The target is a glutaredoxin domain-containing protein from Lachnospiraceae, possibly one domain of it: MKLIIYGTKTCKDCVDALEVLEQKNVRYLFLEFSDSIGNLKRFLKIRDTNPMFNPVKEKGGIGVPLFVFEDGTMTFELDDVLARIDAASE

The starting binder is an antibody Fv: VH: QVQLVQSGAEVKKPGASVKVSCKASGYISPLDLINWMRQAPGQGLEWMGWINLANSETTYADKFQGRVTFTLDTSISTAYMELSRLRSDDTAVYYCARTDPPKVPAIDYWGQGTLVTVSS VL: DVVMTQSPLSLPVTLGQPASISCRSSQSVQIGTDVNFLHWYLQKPGQSPQLLIYLGSDRFSGVPDRFSGSGSGTDFTLKISRVEAEDVGVYYCMQNLHSPYTFGQGTKLEIK

A model of the two together, with the target as the first chain:
């Protein structure tokens, strides 16, 4: 399963999510904003156009960690990711 | 800096097996994958599969399923590729190469290659 | 299998001039917005391949900025703004979204 994660290592929720996923031996791609401007540009394209970010924008938040699944569906919730991992290992 | 050093060239007869080693040094993450590729003389690159260094999970390209086996000896940081029932069209340079999926999801560091020649 | 088609297959270039290599995949190699599992390699004569560009457009560590990648989905381009003698070799695109991972057939760059 391919898993893409947008965020930054200065975000505690991001770091906590990575630690949980590493404990479960989940392969992921972490698009860290400070590693490359390209990572931030990719994220901003999503944030600027996807209505899932409307509540985040209204509260002045960034919207990280953002999890993107191989089928292109997205979630802010680590629990959704873990549910997919559990379903795949059945 | 990651380095991958492969075993030396081999000459085999059709029907035999070959086992190529790939010793890793430098920083190796538990999430790292070791990929195996080959390149026939004057030809392009062909991916054979990978092995996960954390749990020995393998993926084989369908073309090689049933003939190739990837293994690890973690005590000496070495991956192995064994190809059985060799044919003359298995003559190629065989490469091991790493992927560090969290950071750079491409195959980034390559071994020097191992020439395997299959001839009667 | 995803077929990766490169063009041209042979690319003679005058030293100091630009070069451009096209790669087209038979299926999309993109997840979501602009995450393209398309990578570019250079194999210099007698050497192992080396990574140049990953995720369509990101330069790998130590790669000169005269190399750039662009494109999305199924259509990708590698550009060299000014070709140098050390750029001689065979260039490959590769996708690793779909199993099996597949390479383009290669583009041989030579100085004419």
């Amino acid at each position: 399963m391919k898993l893409i994660i947008y965020g930054t290592k200065t975000c505690k929720d991001c770091v906590d999510a990575l630690e949980v996923l590493e404990q479960k031996n989940v392969r992921y791609l972490f698009l860290e904003f400070s590693d490359s401007i390209g990572n931030l540009k990719r994220f901003l394209k999503i944030r600027d156009t996807n209505p899932m970010f409307n509540p985040v924008k209204e509260k002045g938040g960034i919207g990280v960690p953002l999890f993107v699944f191989e089928d292109g569906t997205m979630t802010f919730e680590l629990d959704d990711v873990l549910a997919r991992i559990d379903a795949a290992s059945e | 800096q990651v380095q991958l050093v492969q075993s030396g060239a081999e000459v085999k007869k059709p029907g035999a097996s070959v086992k190529v080693s790939c010793k890793a040094s430098g920083y190796i993450s538990p999430l790292d994958l070791i990929n195996w590729m080959r390149q026939a003389p004057g030809q392009g690159l062909e991916w054979m599969g990978w092995i996960n260094l954390a749990n020995s999970e393998t993926t084989y390209a369908d073309k090689f399923q049933g003939r190739v086996t990837f293994t690890l000896d973690t005590s000496i940081s070495t991956a192995y590729m064994e190809l059985s029932r060799l044919r003359s069209d298995d003559t190629a340079v065989y490469y091991c190469a790493r992927t560090d999926p969290p950071k750079v999801p491409a195959i980034d560091y390559w071994g020097q290659g191992t020439l395997v020649t299959v001839s009667s | 299998d995803v077929v990766m088609t490169q063009s041209p297959l042979s690319l003679p270039v005058t030293l100091g001039q630009p070069a451009s290599i096209s790669c087209r995949s038979s299926q999309s190699v993109q997840i979501g917005t602009d995450v393209n599992f398309l990578h570019w390699y250079l194999q210099k004569p007698g050497q192992s391949p080396q990574l140049l560009i990953y995720l369509g457009s990101d330069r790998f560590s130590g790669v000169p900025d005269r190399f750039s990648g662009s494109g999305s989905g199924t259509d990708f381009t590698l550009k060299i703004s000014r070709v140098e003698a050390e750029d001689v070799g065979v260039y490959y695109c590769m996708q690793n979204l779909h199993s099996p991972y597949t390479f383009g057939q290669g583009t041989k760059l030579e100085i004419k």

Numbering is sequential along each chain. Binder residues carry a VH or VL label, and unlabelled residues belong to the target. All structures and outcomes here are computed predictions, unconfirmed by experiment.

VH sits over a stretch of the target running from helix residue E22, through loop residues R27 and Y28, into a strand at L29 and F30. VL covers K2, I4 and E70, and reaches a helix bearing the positively charged R42 and K45. Each round makes replacements in the template, meaning the best design so far.

Round 1 tries VH N52F + VL I31F, and predicted affinity is higher. In CDR-H2, VH N52 only grazes R27, whereas phenylalanine lies against both N25 and R27. In CDR-L1, VL F31 keeps the isoleucine's contacts with K2, I4 and E70 and extends to V68 and F69. Both rings plausibly cover surface that the smaller side chains leave open, though their contributions cannot be separated. Both enter the template.

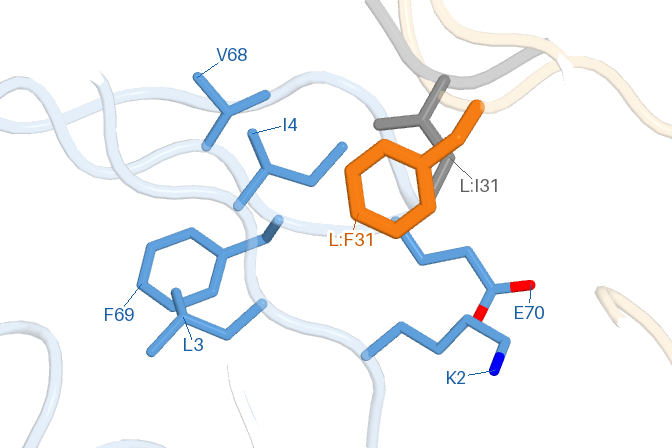
VL I31F beside target K2, I4, V68, F69 and E70, with the old side chain gray, the new one orange and target residues blue. Here and below, any dashes link polar atoms that lie close in one sampled model; a bond that most other predictions lack is treated as absent in the text.

Round 2 makes VH P102E, which ranks worse. This CDR-H3 proline rests on Y28 and forms a backbone-to-backbone hydrogen bond with F30. Glutamate adds a salt bridge to K9 and a hydrogen bond to Y28, but the F30 backbone bond passes to VH P101, and VH F52 loses N25. Proline restricts backbone motion, so it may hold a loop shape that is worth more than the new polar contacts.

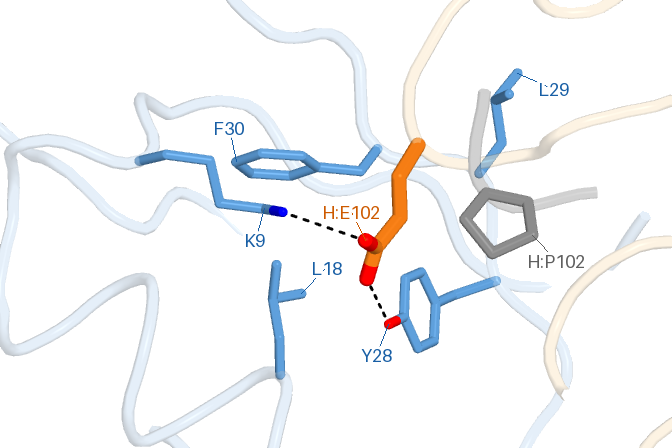
VH P102E with target K9, Y28, L29 and F30.

With VH P101S + VH P102I + VL N96A, round 3 gives a far poorer predicted binder. VH I102 gives up the packing on Y28, and the F30 backbone bond again moves one residue along, to VH S101. In CDR-L3, VL A96 lacks the backbone hydrogen bond that the asparagine makes to K2. The result fits a shaping role for VH P102, but any of the three replacements could contribute.

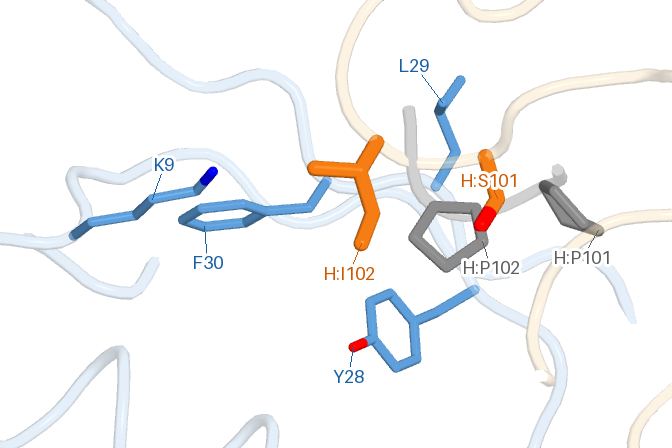
VH P101S + VH P102I near target K9, Y28, L29 and F30.

In round 4, VH F52Y + VH E57D ranks far worse. The tyrosine stays on R27 and trades packing against N25 for a hydrogen bond to its backbone. Aspartate keeps the charge of VH E57 but is one carbon shorter, apparently too short to preserve the salt bridge with R27. Backbone hydrogen bonds to F30, R42 and K2 also disappear, so two conservative replacements disturb much of the interface.

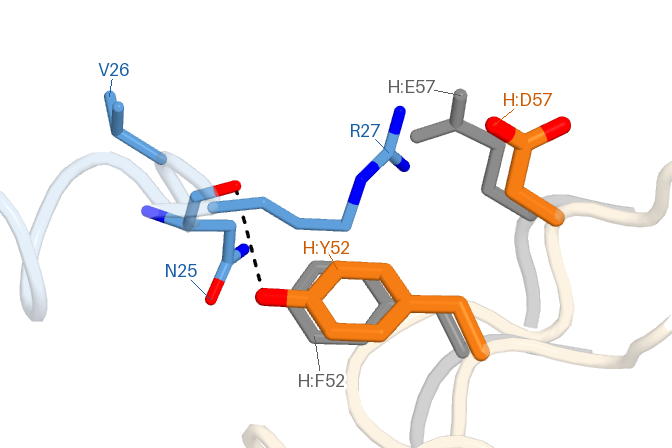
VH F52Y + VH E57D alongside target N25, V26 and R27.

Round 5 brings VH P101S + VH P102N, and predicted affinity is lower. VH S101 makes only glancing contact, like the proline before it. VH N102 keeps the backbone bond with F30 and hydrogen-bonds to Y28 instead of packing on it, while VL N96 loses its bond to K2. Keeping the F30 bond thus seems insufficient on its own. The round 1 design remains the template.

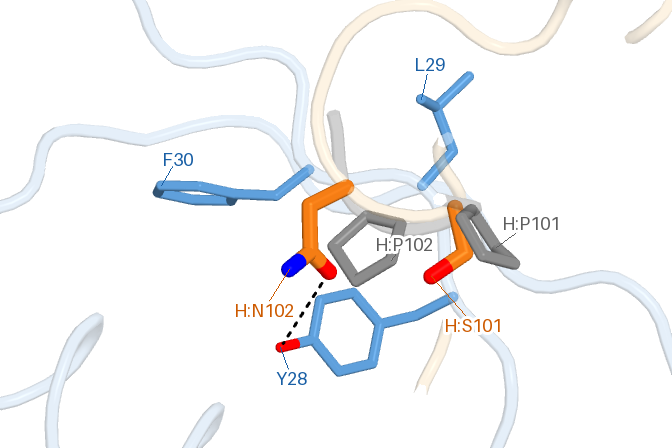
VH P101S + VH P102N next to target Y28, L29 and F30.

Round 6 tests VH P30K, a replacement expected to help. The CDR-H1 proline has no lasting contact with the target. Lysine lies along E22 and donates hydrogen bonds to the E22 backbone and to N25, while VH L31 and VH A54 also settle against N25. A long, flexible donor appears well suited to this spot, where the helix gives way to a loop. VH K30 joins the template.

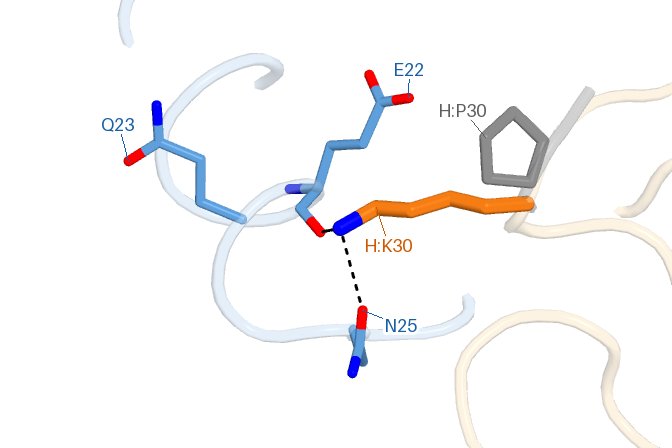
VH P30K with target E22, Q23 and N25.

Round 7 introduces VL F31N and ranks far worse. The phenylalanine spans K2, I4, V68, F69 and E70, but with asparagine the binder cannot be placed reliably, leaving no new contacts to interpret. Because this is a lone replacement, it shows how much the prediction depends on this position. A small polar amide is probably a poor substitute for a ring on this partly hydrophobic patch.

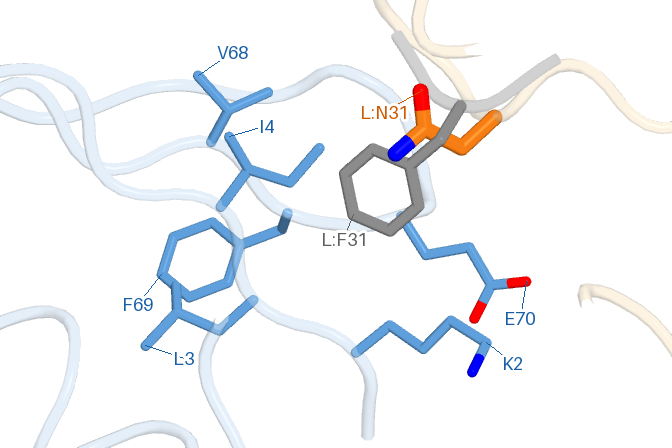
VL F31N laid onto the template's pose, with target K2, I4, V68, F69 and E70.

For VL T33I, in round 8, predicted affinity is about the same. The CDR-L1 threonine skims Y6, K45 and I46, and isoleucine makes fuller contact with the last two. That added packing brings no clear benefit, for reasons the contacts do not reveal. The template keeps its threonine.

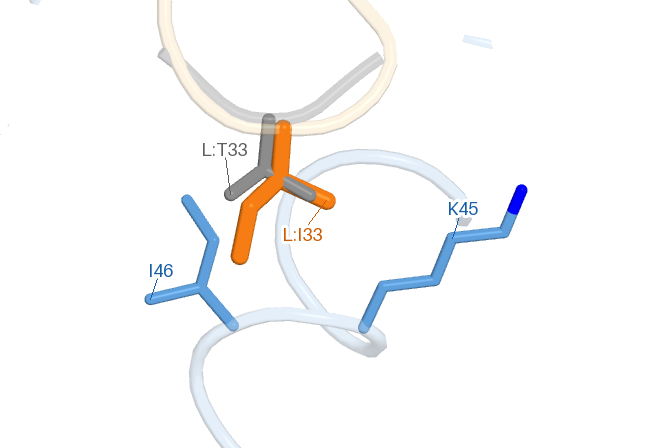
VL T33I beside target K45 and I46.

Round 9 combines VH K30P + VH E57K + VH D100N into a poorer predicted binder. Restoring proline removes the bonds from VH K30 to E22 and N25, undoing the gain of round 6. VH K57 reverses a charge and loses the R27 salt bridge, while VH position 100 has no steady contact with either side chain. A new salt bridge between VH K103 and target D35 evidently does not compensate.

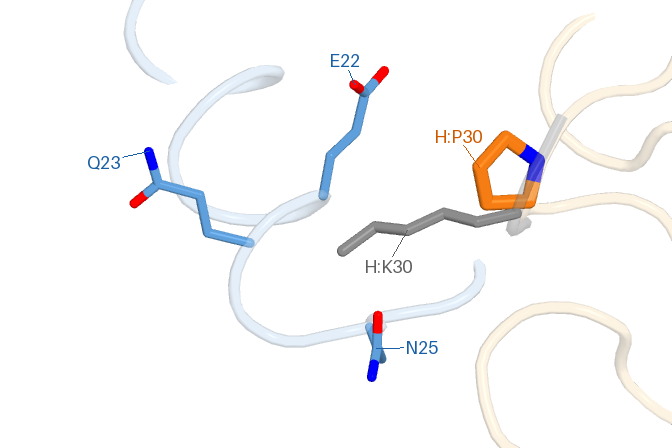
VH K30P near target E22, Q23 and N25.

Round 10 applies VH L33D + VH P102F + VL D34S, and predicted affinity is far lower. VH D33 gains a salt bridge with R27, but VH E57 loses its own, so the arginine merely changes partners. VH F102 leans on E22 and Y28 without the backbone bond to F30. VL S34 touches R42 but lacks the aspartate's backbone bond to it and the salt bridge with K45. With losses on both chains, no single cause stands out.

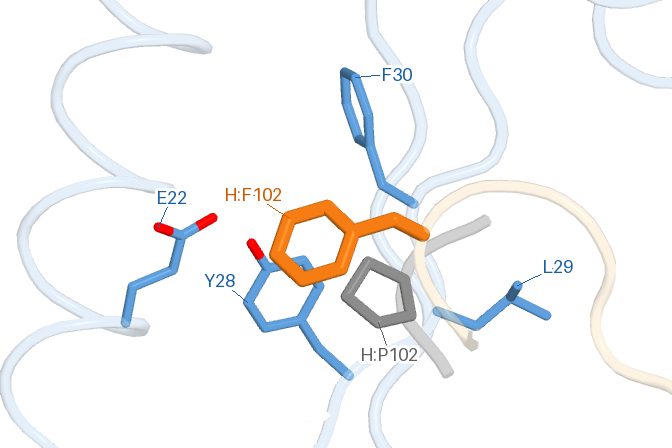
VH P102F among target E22, Y28, L29 and F30.

In round 11, VH P105V + VL F31Y + VL L55V ranks far worse. VH V105 still sits on L29, and VL V55 retains the backbone hydrogen bond to R42. VL Y31 covers the same patch as phenylalanine and adds hydrogen bonds to the target backbone there. VL N96 loses its bond to K2, but the contacts hardly explain so large a drop. One possibility is that burying the tyrosine hydroxyl costs more than its bonds return.

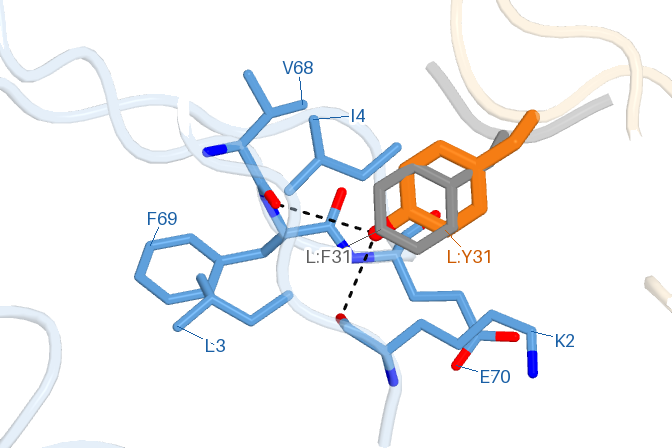
VL F31Y with target K2, I4, V68, F69 and E70.

Round 12 makes VH S29H + VH P101T + VL Q30E, yielding a better predicted binder. Where VH S29 scarcely reaches E22, histidine both packs against it and forms a hydrogen bond. VH T101 rests on R27, in place of a proline that only brushes Y28 and L29. VL position 30 has no stable contact before or after. The VH replacements offer the visible explanation, though neither is isolated. The bond from VL N96 to K2 is lost here too, suggesting that it is dispensable. All three replacements enter the template.

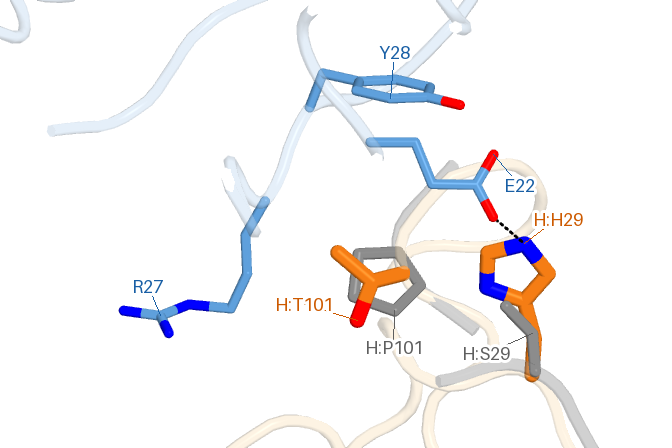
VH S29H + VH P101T beside target E22, R27 and Y28.

Round 13 tries VH F52D + VL D34Y + VL V35R, a set expected to hurt greatly. No dependable pose emerges, so only the template's contacts offer clues. The replacements remove the ring on N25 and R27, the acid paired with K45, and the small hydrophobic side chain on I4. Adding arginine near the already positive R42 and K45 may compound the damage.

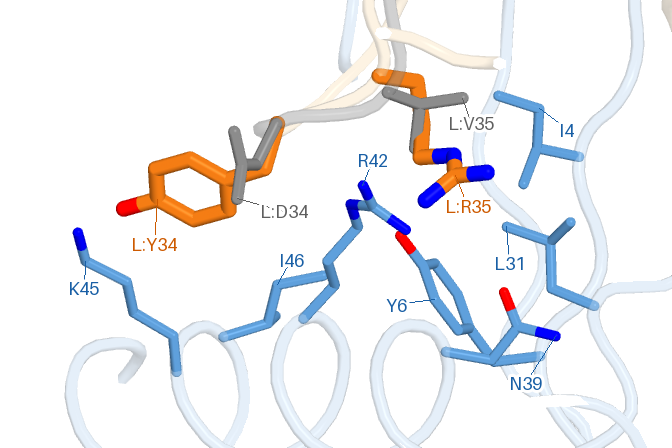
VL D34Y + VL V35R with target I4, Y6, R42, K45 and I46.

With VH P102E + VL V35E, in round 14, predicted affinity is far lower. The binder's placement is again too uncertain to read. VH P102E was already unfavorable alone in an earlier template, and VL V35E puts a charge where valine meets I4. Charges of both signs at VL position 35 have now accompanied large drops, consistent with a preference for a nonpolar residue, although neither was tested alone.

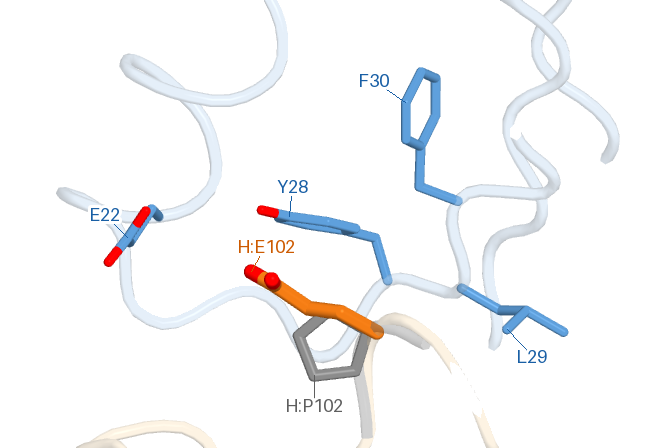
VH P102E laid onto the template's pose, near target E22, Y28, L29 and F30.

Round 15, VL F31W + VL T33F + VL D58I, ranks far worse. The binder shifts on the target. VL W31 keeps K2 but leaves I4, V68, F69 and E70 for L29, while VL position 33 moves from K45 and I46 to I4 and E70. In CDR-L2, VL I58 cannot make the aspartate's salt bridge to R42. The links from VL D34 to K45 and from VL L55 to R42 also break. The larger rings may not fit the original arrangement, or the missing acid may let it slip.

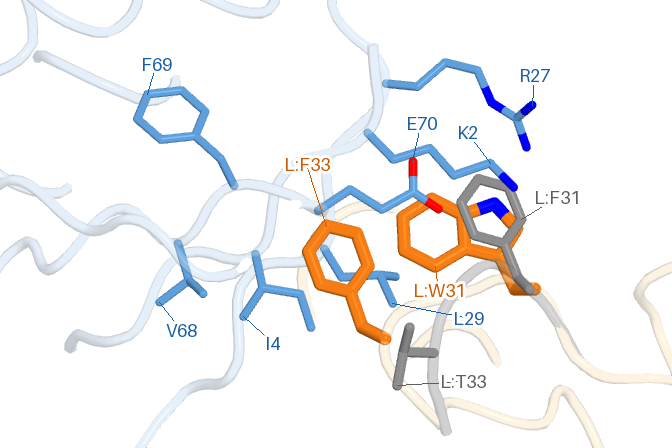
VL F31W + VL T33F, with the old binder laid onto the new pose, near target K2, I4, L29 and E70.

Round 16 tests VH F52L + VH T101S, and the result is a poorer predicted binder. Leucine keeps the contact with R27 but not the one with N25. Serine, lacking threonine's methyl group, only grazes R27, and the VH E57 salt bridge disappears as well. The fuller side chains may help hold the arginine where the glutamate can reach it. The template is unchanged.

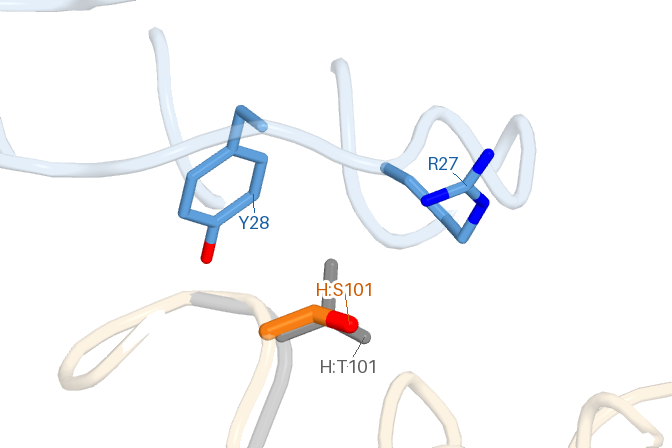
VH T101S next to target R27 and Y28.

The best design overall comes from round 12 and ranks far better than the start. It carries VH S29H + VH P30K + VH N52F + VH P101T + VL Q30E + VL I31F, and its interface is predicted with confidence.

Its sequence is: VH: QVQLVQSGAEVKKPGASVKVSCKASGYIHKLDLINWMRQAPGQGLEWMGWIFLANSETTYADKFQGRVTFTLDTSISTAYMELSRLRSDDTAVYYCARTDTPKVPAIDYWGQGTLVTVSS VL: DVVMTQSPLSLPVTLGQPASISCRSSQSVEFGTDVNFLHWYLQKPGQSPQLLIYLGSDRFSGVPDRFSGSGSGTDFTLKISRVEAEDVGVYYCMQNLHSPYTFGQGTKLEIK

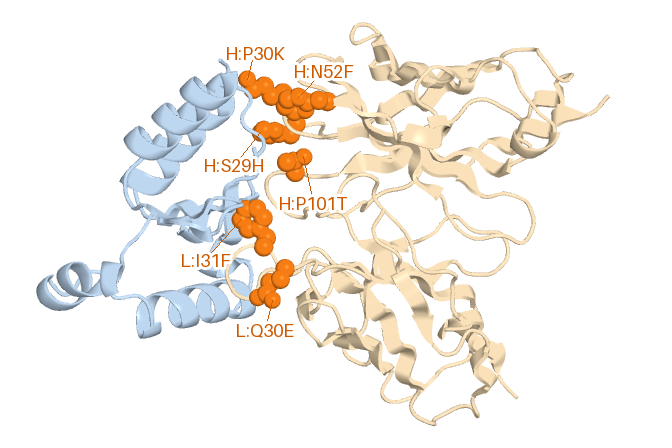
The whole final complex, with the target pale blue, the binder pale orange and side chains that differ from the start as orange spheres.

Against this target, the predictions favor phenylalanine at VL 31, spread over K2, I4 and V68 to E70, with nonpolar VL V35 also on I4. They favor an acidic partner for three of the target's basic residues: VL D34 for K45, VL D58 for R42 and the longer VH E57 for R27, with VH F52 and VH T101 packed around that arginine. Near E22 and N25, they favor hydrogen-bond donors with reach, most clearly VH K30 and possibly VH H29. At VH 102, they favor proline, resting on Y28 and pairing its backbone with F30.

The clearest things to avoid are a small polar residue at VL 31 and replacing VH P102. Evidence from combined replacements also argues against larger rings at VL 31, charge at VL 35, other residues in place of VH F52, and shortening or removing the three acids. Extra hydrogen bonds or salt bridges are no guarantee of higher predicted affinity, especially when they displace these contacts.